A surface crowded with glutamates and aspartates is awkward to bind, because covering the hydrophobic side chains among them also strips water from charged groups. A nanobody faces that problem at this site on an SMI1/KNR4 family protein. All structures and binding effects here are computed by a model, not measured.

The target sequence is: MTLRYSIELIEEHDAVNFYSIHLSEEELSELERFFEKFPEGSPFDEDVDTIIAWLDKIGETGALERYFRYEGKYGDGVSAIPIETSNLRLYCIRLSDRILIFGNGGVKNCAAWQDSDTLAEYVEMLVDTSRFITSCLANGTLYMVDKEIIGNLNFSRDEKK

The starting nanobody is: EVQLVESGGGLVQPGGSLRLSCAASGFDFRYYDMYWVRQAPGKGLEWVSEIGKITNYTKYADSVEGRFTISRDNAKNTLYLQMNSLRPEDTAVYYCAKNESRGYSRNIDYFSRGQGTLVTVSS

Co-folded model of the target and the binder:
Amino acid sequence: MTLRYSIELIEEHDAVNFYSIHLSEEELSELERFFEKFPEGSPFDEDVDTIIAWLDKIGETGALERYFRYEGKYGDGVSAIPIETSNLRLYCIRLSDRILIFGNGGVKNCAAWQDSDTLAEYVEMLVDTSRFITSCLANGTLYMVDKEIIGNLNFSRDEKK
Amino acid sequence: EVQLVESGGGLVQPGGSLRLSCAASGFDFRYYDMYWVRQAPGKGLEWVSEIGKITNYTKYADSVEGRFTISRDNAKNTLYLQMNSLRPEDTAVYYCAKNESRGYSRNIDYFSRGQGTLVTVSS
Repeated sequence: MTLRYSIELIEEHDAVNFYSIHLSEEELSELERFFEKFPEGSPFDEDVDTIIAWLDKIGETGALERYFRYEGKYGDGVSAIPIETSNLRLYCIRLSDRILIFGNGGVKNCAAWQDSDTLAEYVEMLVDTSRFITSCLANGTLYMVDKEIIGNLNFSRDEKK
Repeated sequence: EVQLVESGGGLVQPGGSLRLSCAASGFDFRYYDMYWVRQAPGKGLEWVSEIGKITNYTKYADSVEGRFTISRDNAKNTLYLQMNSLRPEDTAVYYCAKNESRGYSRNIDYFSRGQGTLVTVSS
């Protein structure tokens, strides 16, 4: 089955543009779907507040390399980086100090193994997307100007593994 | 159907304050960046302020920064603009606005907006 998706600009901050994966069949972008899973009043209010505070700081100061920690299990050196709290992870691709592309995320310490498999799928989606973007940057069909990605931001991906 | 209803305008002396409100319905308020725009007599629309949907970041036109504060209450589907240290040049009809889609838009002429509320700053 072929999964079609796009990369959509979600928020324009002073120092950084936040983009997100947007699956063609979904009404909400992946970043929006992440926050929908953890509405106000849930046990994760403190984690969500922490993530939002980080996003605000990044948007104000830049997506600086020192804000992000490369993890061997979740990244291959260029791809998916977690923004994490005690209980939650939100995955993204850092293209530059001024451009982030968000995927989805979820609970780190889950009682159900299903959530762990779901996190792996989110990471793999971002890894594949990072590879597509890197290829497009290399051949010039995409390029970056300041905070913007210019070119065709529509992608497709096979779901079979 | 999208509805945006502004209120709180009026006549105020220079240096005074007003708080504008905007009641929103007909769409999921949480998923839209929200805006205040204004139109002074005989002039075009001017972007005034913006508040984000996810991080609630705020931005202001240079002419109002430090005097105006945008805020939102997603539980009440309400947008606010606190206007302090008002000046005669702030006289305008103020509109609560959103873009037509949930994506980012840079052209305020195509925003959905309400009927507006008149603010008159005069001695």

Numbering is sequential along each chain and follows no antibody scheme. Each mutant is made from and compared with the reference, the best design so far.

What does Y31F do in CDR1? It brings a predicted loss. The binder's Tyr31 has no steady contact with the target, and the mutant cannot be placed reliably, so the contacts leave the cost of removing the hydroxyl unexplained.

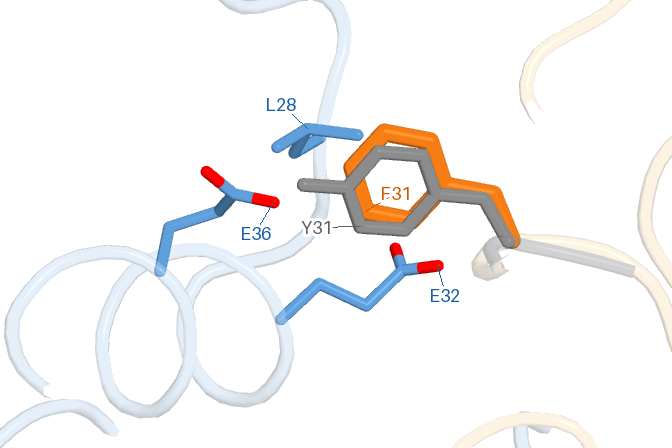
Y31F is overlaid on the reference pose, with the old side chain gray, the new one orange, and target Leu28, Glu32 and Glu36 blue. Dashes in these pictures mark polar contacts in a single prediction; some don't hold up in repeat predictions, and the text doesn't count them.

How does I54M/K59D/G103H, spanning CDR2 and CDR3, fare? The modelled interaction gets much weaker. In the reference, Ile54 rests on target Leu31 and Phe35, Lys59 lies against target Glu12, and Gly103 has no regular partner. The mutant's pose is uncertain, but an aspartate near Glu12 could be repelled.

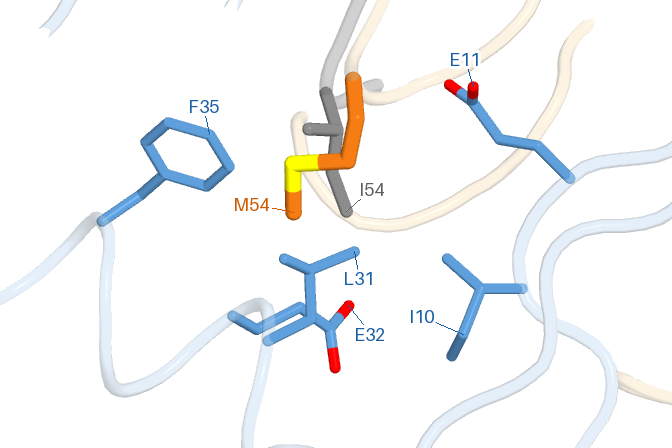
I54M is shown with target Leu31 and Phe35.

What follows from D33Y in CDR1? The result is a predicted gain, and this mutant becomes the reference. Asp33 makes no lasting contact, whereas the binder's new Tyr33 packs against target Ile10 and Glu11 and hydrogen-bonds to their backbone. Engaging this strand probably helps, as may shedding a negative charge near an acidic surface.

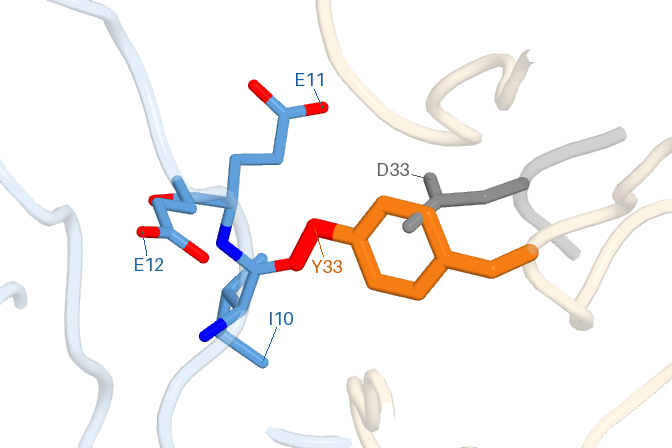
D33Y is shown with target Ile10, Glu11 and Glu12.

What is the effect of I54N/Y57L/R102Y? This is a far poorer predicted binder, with no dependable pose. The edits put a polar amide where Ile54 meets target Leu31 and Phe35, remove the Tyr57 hydroxyl that bonds to the target's Glu12 backbone, and rule out Arg102's salt bridge to target Glu27. Any of these could contribute.

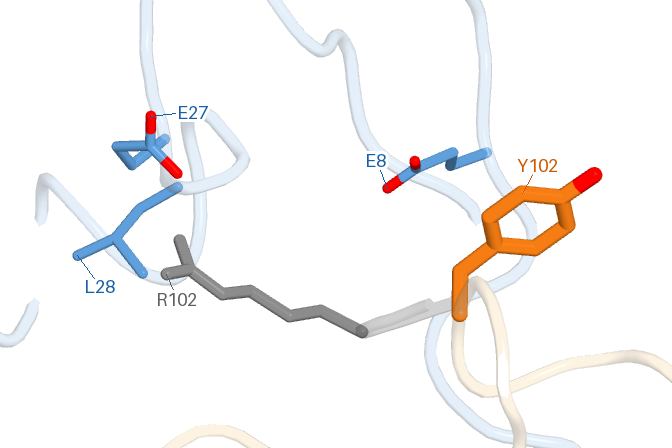
R102Y is overlaid on the reference pose near target Glu8, Glu27 and Leu28.

How does Y31F behave with Tyr33 in the binder? Again the modelled interaction gets weaker. Tyr31 now touches target Leu28 and hydrogen-bonds to target Glu36. Phenylalanine cannot make that bond, but the mutant's placement is unsure, and the bond cannot explain the earlier loss.

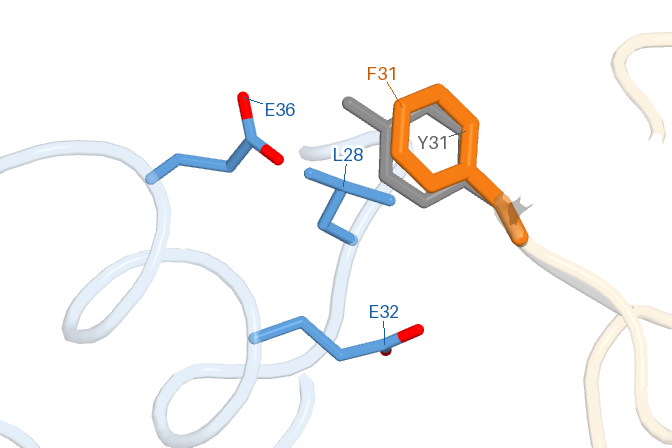
Y31F is overlaid on the reference pose beside target Leu28, Glu32 and Glu36.

What happens with I54L, an exchange of isomers in CDR2? The predicted loss is large. The binder's Ile54 nestles against target Leu31, Glu32 and Phe35 while its backbone bonds to target Glu11. Leucine is similarly hydrophobic yet yields no reliable pose, which suggests that side-chain shape matters here.

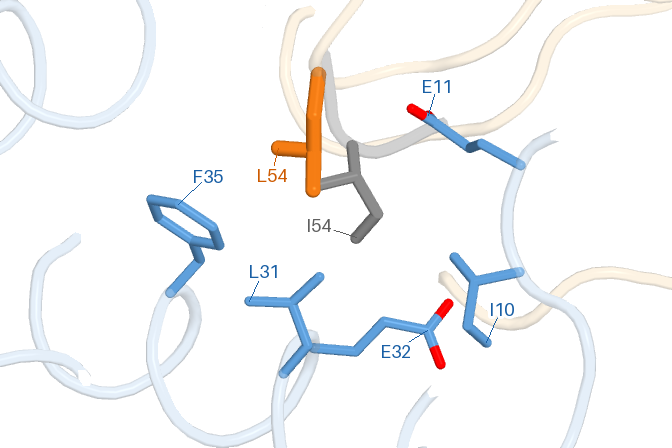
I54L is shown with target Glu11, Leu31, Glu32 and Phe35.

How does K53Q/Y57K/R102Y compare? It is a poorer predicted binder. In the reference, Lys53 and Arg102 pair with target Glu32 and Glu27 respectively, and Tyr57 lies along target Glu11 to His13. A new lysine may not make up for two neutralized charges and the loss of that ring, though the mutant's own contacts are uncertain.

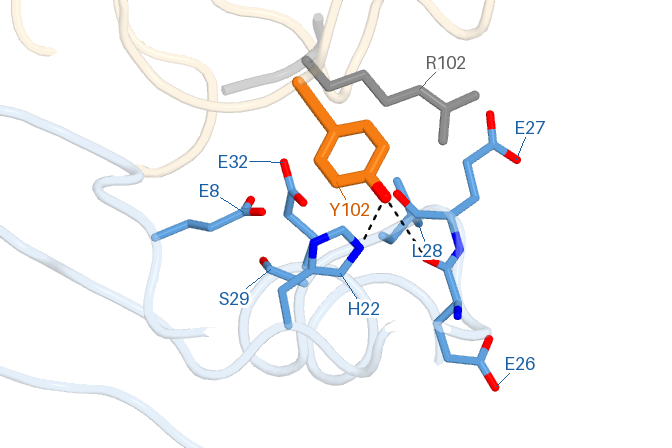
R102Y is shown with target Glu27, Leu28 and Glu32.

What comes of D28R/Y31F/Y57T? The modelled interaction gets much stronger, and all three edits enter the reference. Where binder Asp28 has no steady partner, Arg28 forms salt bridges with target Glu27 and Glu36. Phe31 sits against target Leu28, Glu32 and Glu36, while the smaller Thr57 keeps target Glu11 and His13 but gives up Glu12. The charge reversal suits this acidic patch, although no mutant isolates it. An edit that loses alone, as Y31F does, can evidently belong to a favorable combination.

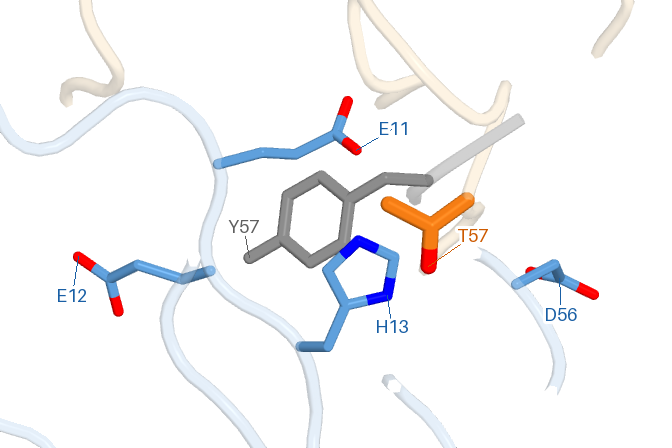
Y57T is shown with target Glu11, Glu12 and His13.

What does K53Y/N56E/K59R do to CDR2? Predicted binding is about unchanged, and the reference stays. Tyr53 replaces the lysine's salt bridge to target Glu32 with a hydrogen bond, while Arg59 gains a salt bridge to target Glu12. Binder position 56 only grazes target Glu11 either way. The changes may offset one another.

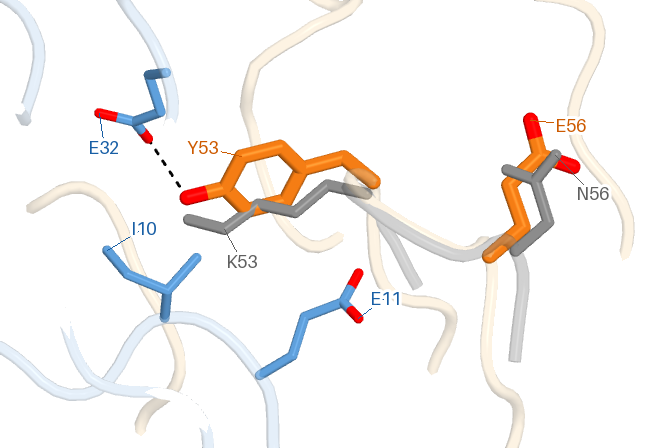
K53Y and N56E are shown with target Ile10, Glu11 and Glu32.

How does F31T/T55Y/Y104R, with an edit in each CDR, turn out? A large predicted loss follows, and the pose is unresolved. The binder's Thr55 hydrogen-bonds to target Glu11 and His13 and fits against target Leu55 and Asp56, a space that may be too tight for tyrosine. The binder also loses the Phe31 ring, while the replaced Tyr104 only brushes target Glu12.

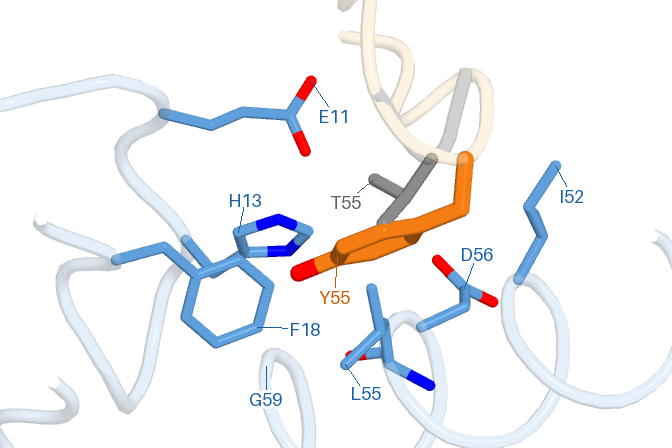
T55Y is overlaid on the reference pose among target Glu11, His13, Leu55 and Asp56.

What about F31L alone? It makes a much poorer predicted binder, with no trustworthy placement. The binder's Phe31 spans target Leu28, Glu32 and Glu36, and a flat ring probably covers that surface better than branched leucine can.

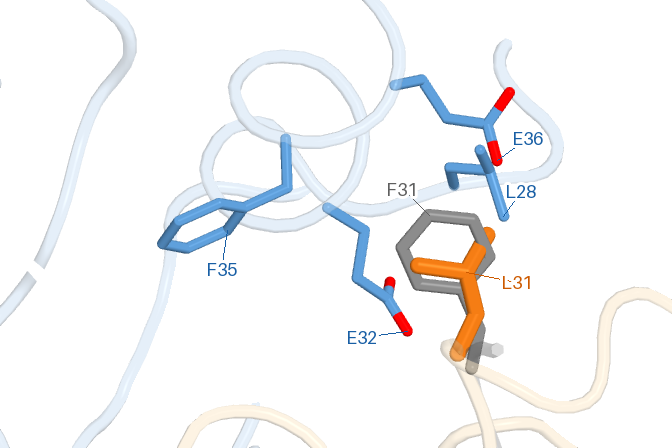
F31L is shown with target Leu28, Glu32, Phe35 and Glu36.

Where does N56S/N99D/S101N, in CDR2 and CDR3, lead? It gives a predicted gain and becomes the reference. Binder Asn56 skims target Glu11, but none of the new residues holds a steady contact. Elsewhere, Tyr104 settles against target Glu12, yet the contacts offer no clear explanation.

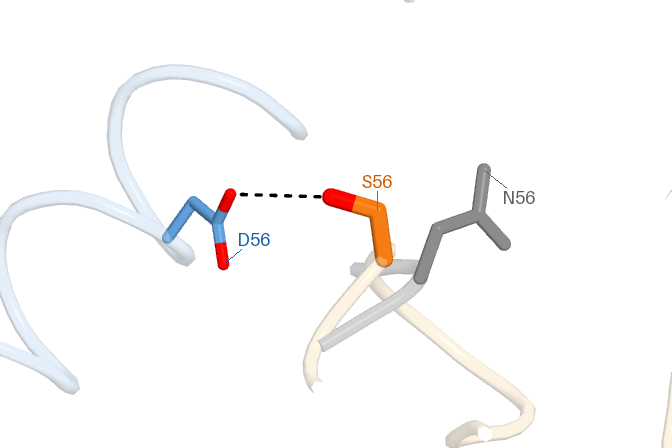
N56S is shown with target Asp56.

What results from Y33N/K53S/R102P? The modelled interaction becomes far weaker. Ser53 keeps its backbone bond to target Glu11, but the salt bridges that Lys53 and Arg102 now both make to target Glu32 disappear. Asn33 bonds to the backbone of target Ile10 instead of Glu12 and lacks the ring's packing against Glu11. Lost charge pairing and lost packing plausibly both count.

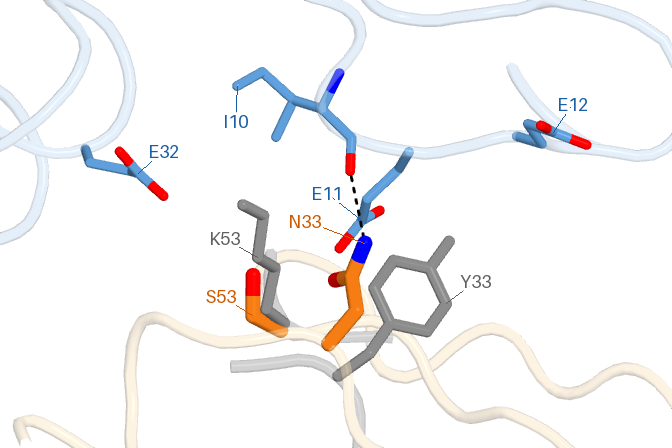
K53S and Y33N are shown with target Ile10, Glu11, Glu12 and Glu32.

How does the design respond to T57Y/K59L/R102V? It suffers a large predicted loss and cannot be positioned with confidence. In the reference, Thr57 touches target Glu11 and His13, while Lys59 and Arg102 pair with target Glu12 and Glu32. Earlier references accommodate Tyr57, so the missing charges are the likelier cause.

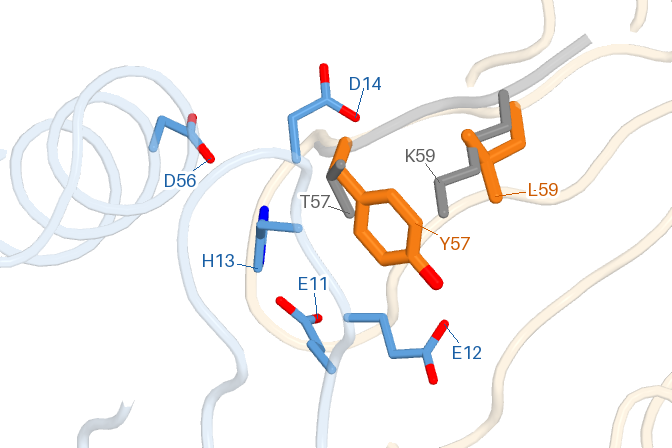
T57Y and K59L are shown with target Glu11, Glu12, His13 and Asp14.

What does I54M do by itself? The mutant is a far poorer predicted binder. Met54 touches the same target residues as isoleucine (Ile10, Glu11, Leu31 and Phe35) and keeps the backbone bond, so the contacts do not explain it. Taken with I54L, the result suggests a preference for isoleucine's less flexible, beta-branched shape.

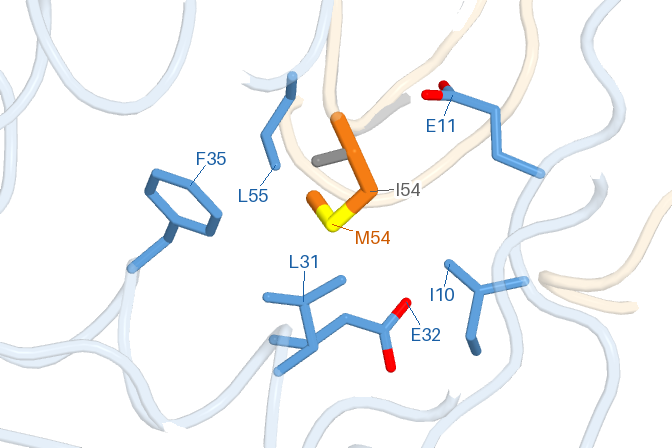
I54M is shown with target Ile10, Glu11, Leu31 and Phe35.

What if T55I/T57V/Y104F removes three hydroxyls? The modelled interaction weakens. Ile55 reaches target Phe18 but forfeits threonine's side-chain hydrogen bonds to target Glu11 and His13. Val57 loses touch with Glu11, while Phe104 adds packing against target Leu9 and Ile10. The extra hydrophobic contact apparently does not repay the lost polar bonds.

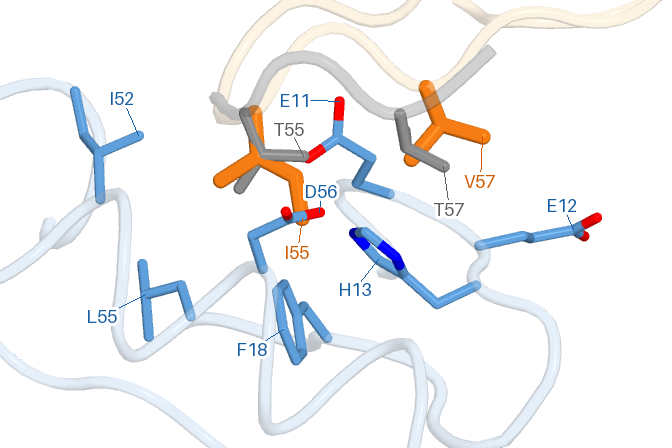
T55I and T57V are shown with target Glu11, His13, Phe18 and Leu55.

How does Y33E/S56R/G103A perform? It registers a predicted loss. Glu33 keeps neither tyrosine's packing against target Glu11 nor its bond to the Glu12 backbone, and it brings negative charge toward an acidic strand. Arg56 scarcely reaches target Glu40 and Ile52, and Ala103 has no stable partner. The lost ring is a plausible cause, though not an isolated one.

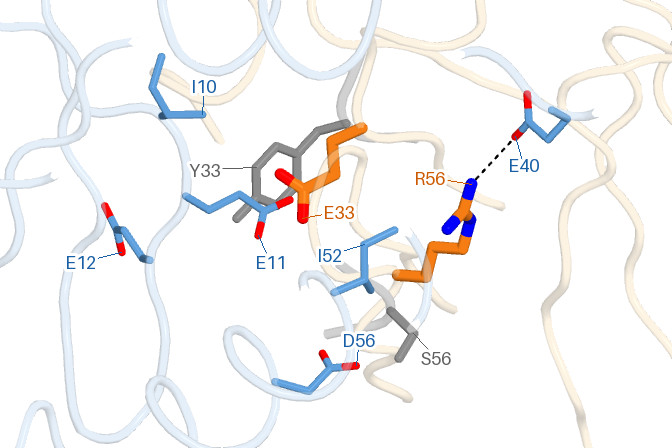
Y33E and S56R are shown with target Glu11, Glu12, Glu40 and Ile52.

The best design overall carries D28R/Y31F/D33Y/N56S/Y57T/N99D/S101N. It is a far better predicted binder than the start, and its interface is modelled with confidence.

Its sequence is: EVQLVESGGGLVQPGGSLRLSCAASGFRFRFYYMYWVRQAPGKGLEWVSEIGKITSTTKYADSVEGRFTISRDNAKNTLYLQMNSLRPEDTAVYYCAKDENRGYSRNIDYFSRGQGTLVTVSS

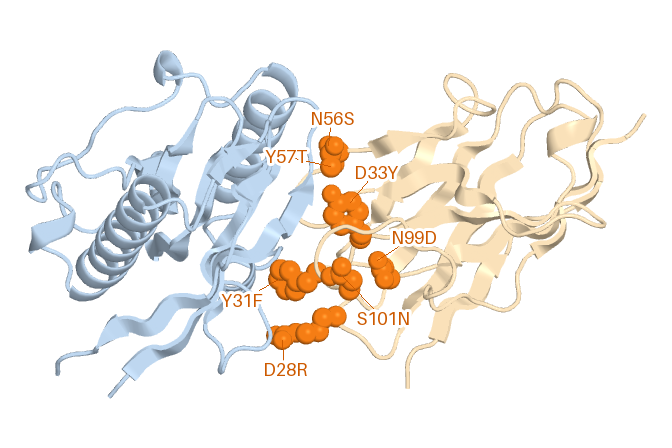
The final complex shows the target in pale blue and the binder in pale orange, with side chains that differ from the start as orange spheres.

The predictions favor a binder that anchors CDR2 against the target's strand around Glu11 and the neighboring helices. Binder Ile54 supplies a beta-branched hydrophobe for target Leu31 and Phe35, Thr55 supplies a small hydrogen-bonding side chain for target Glu11 and His13, and Thr57 packs alongside. In CDR1, the favored design has aromatic rings at positions 31 and 33. Around this core, binder Arg28, Lys53, Lys59 and Arg102 offer positive charge to target Glu12, Glu27, Glu32 and Glu36. The predictions argue against even conservative replacements of binder Ile54 and against giving up either CDR1 ring. Less directly, since the evidence comes from combined edits, they also discourage bulky or nonpolar residues at binder position 55, acids at 33 or 59, and removing several salt bridges at once.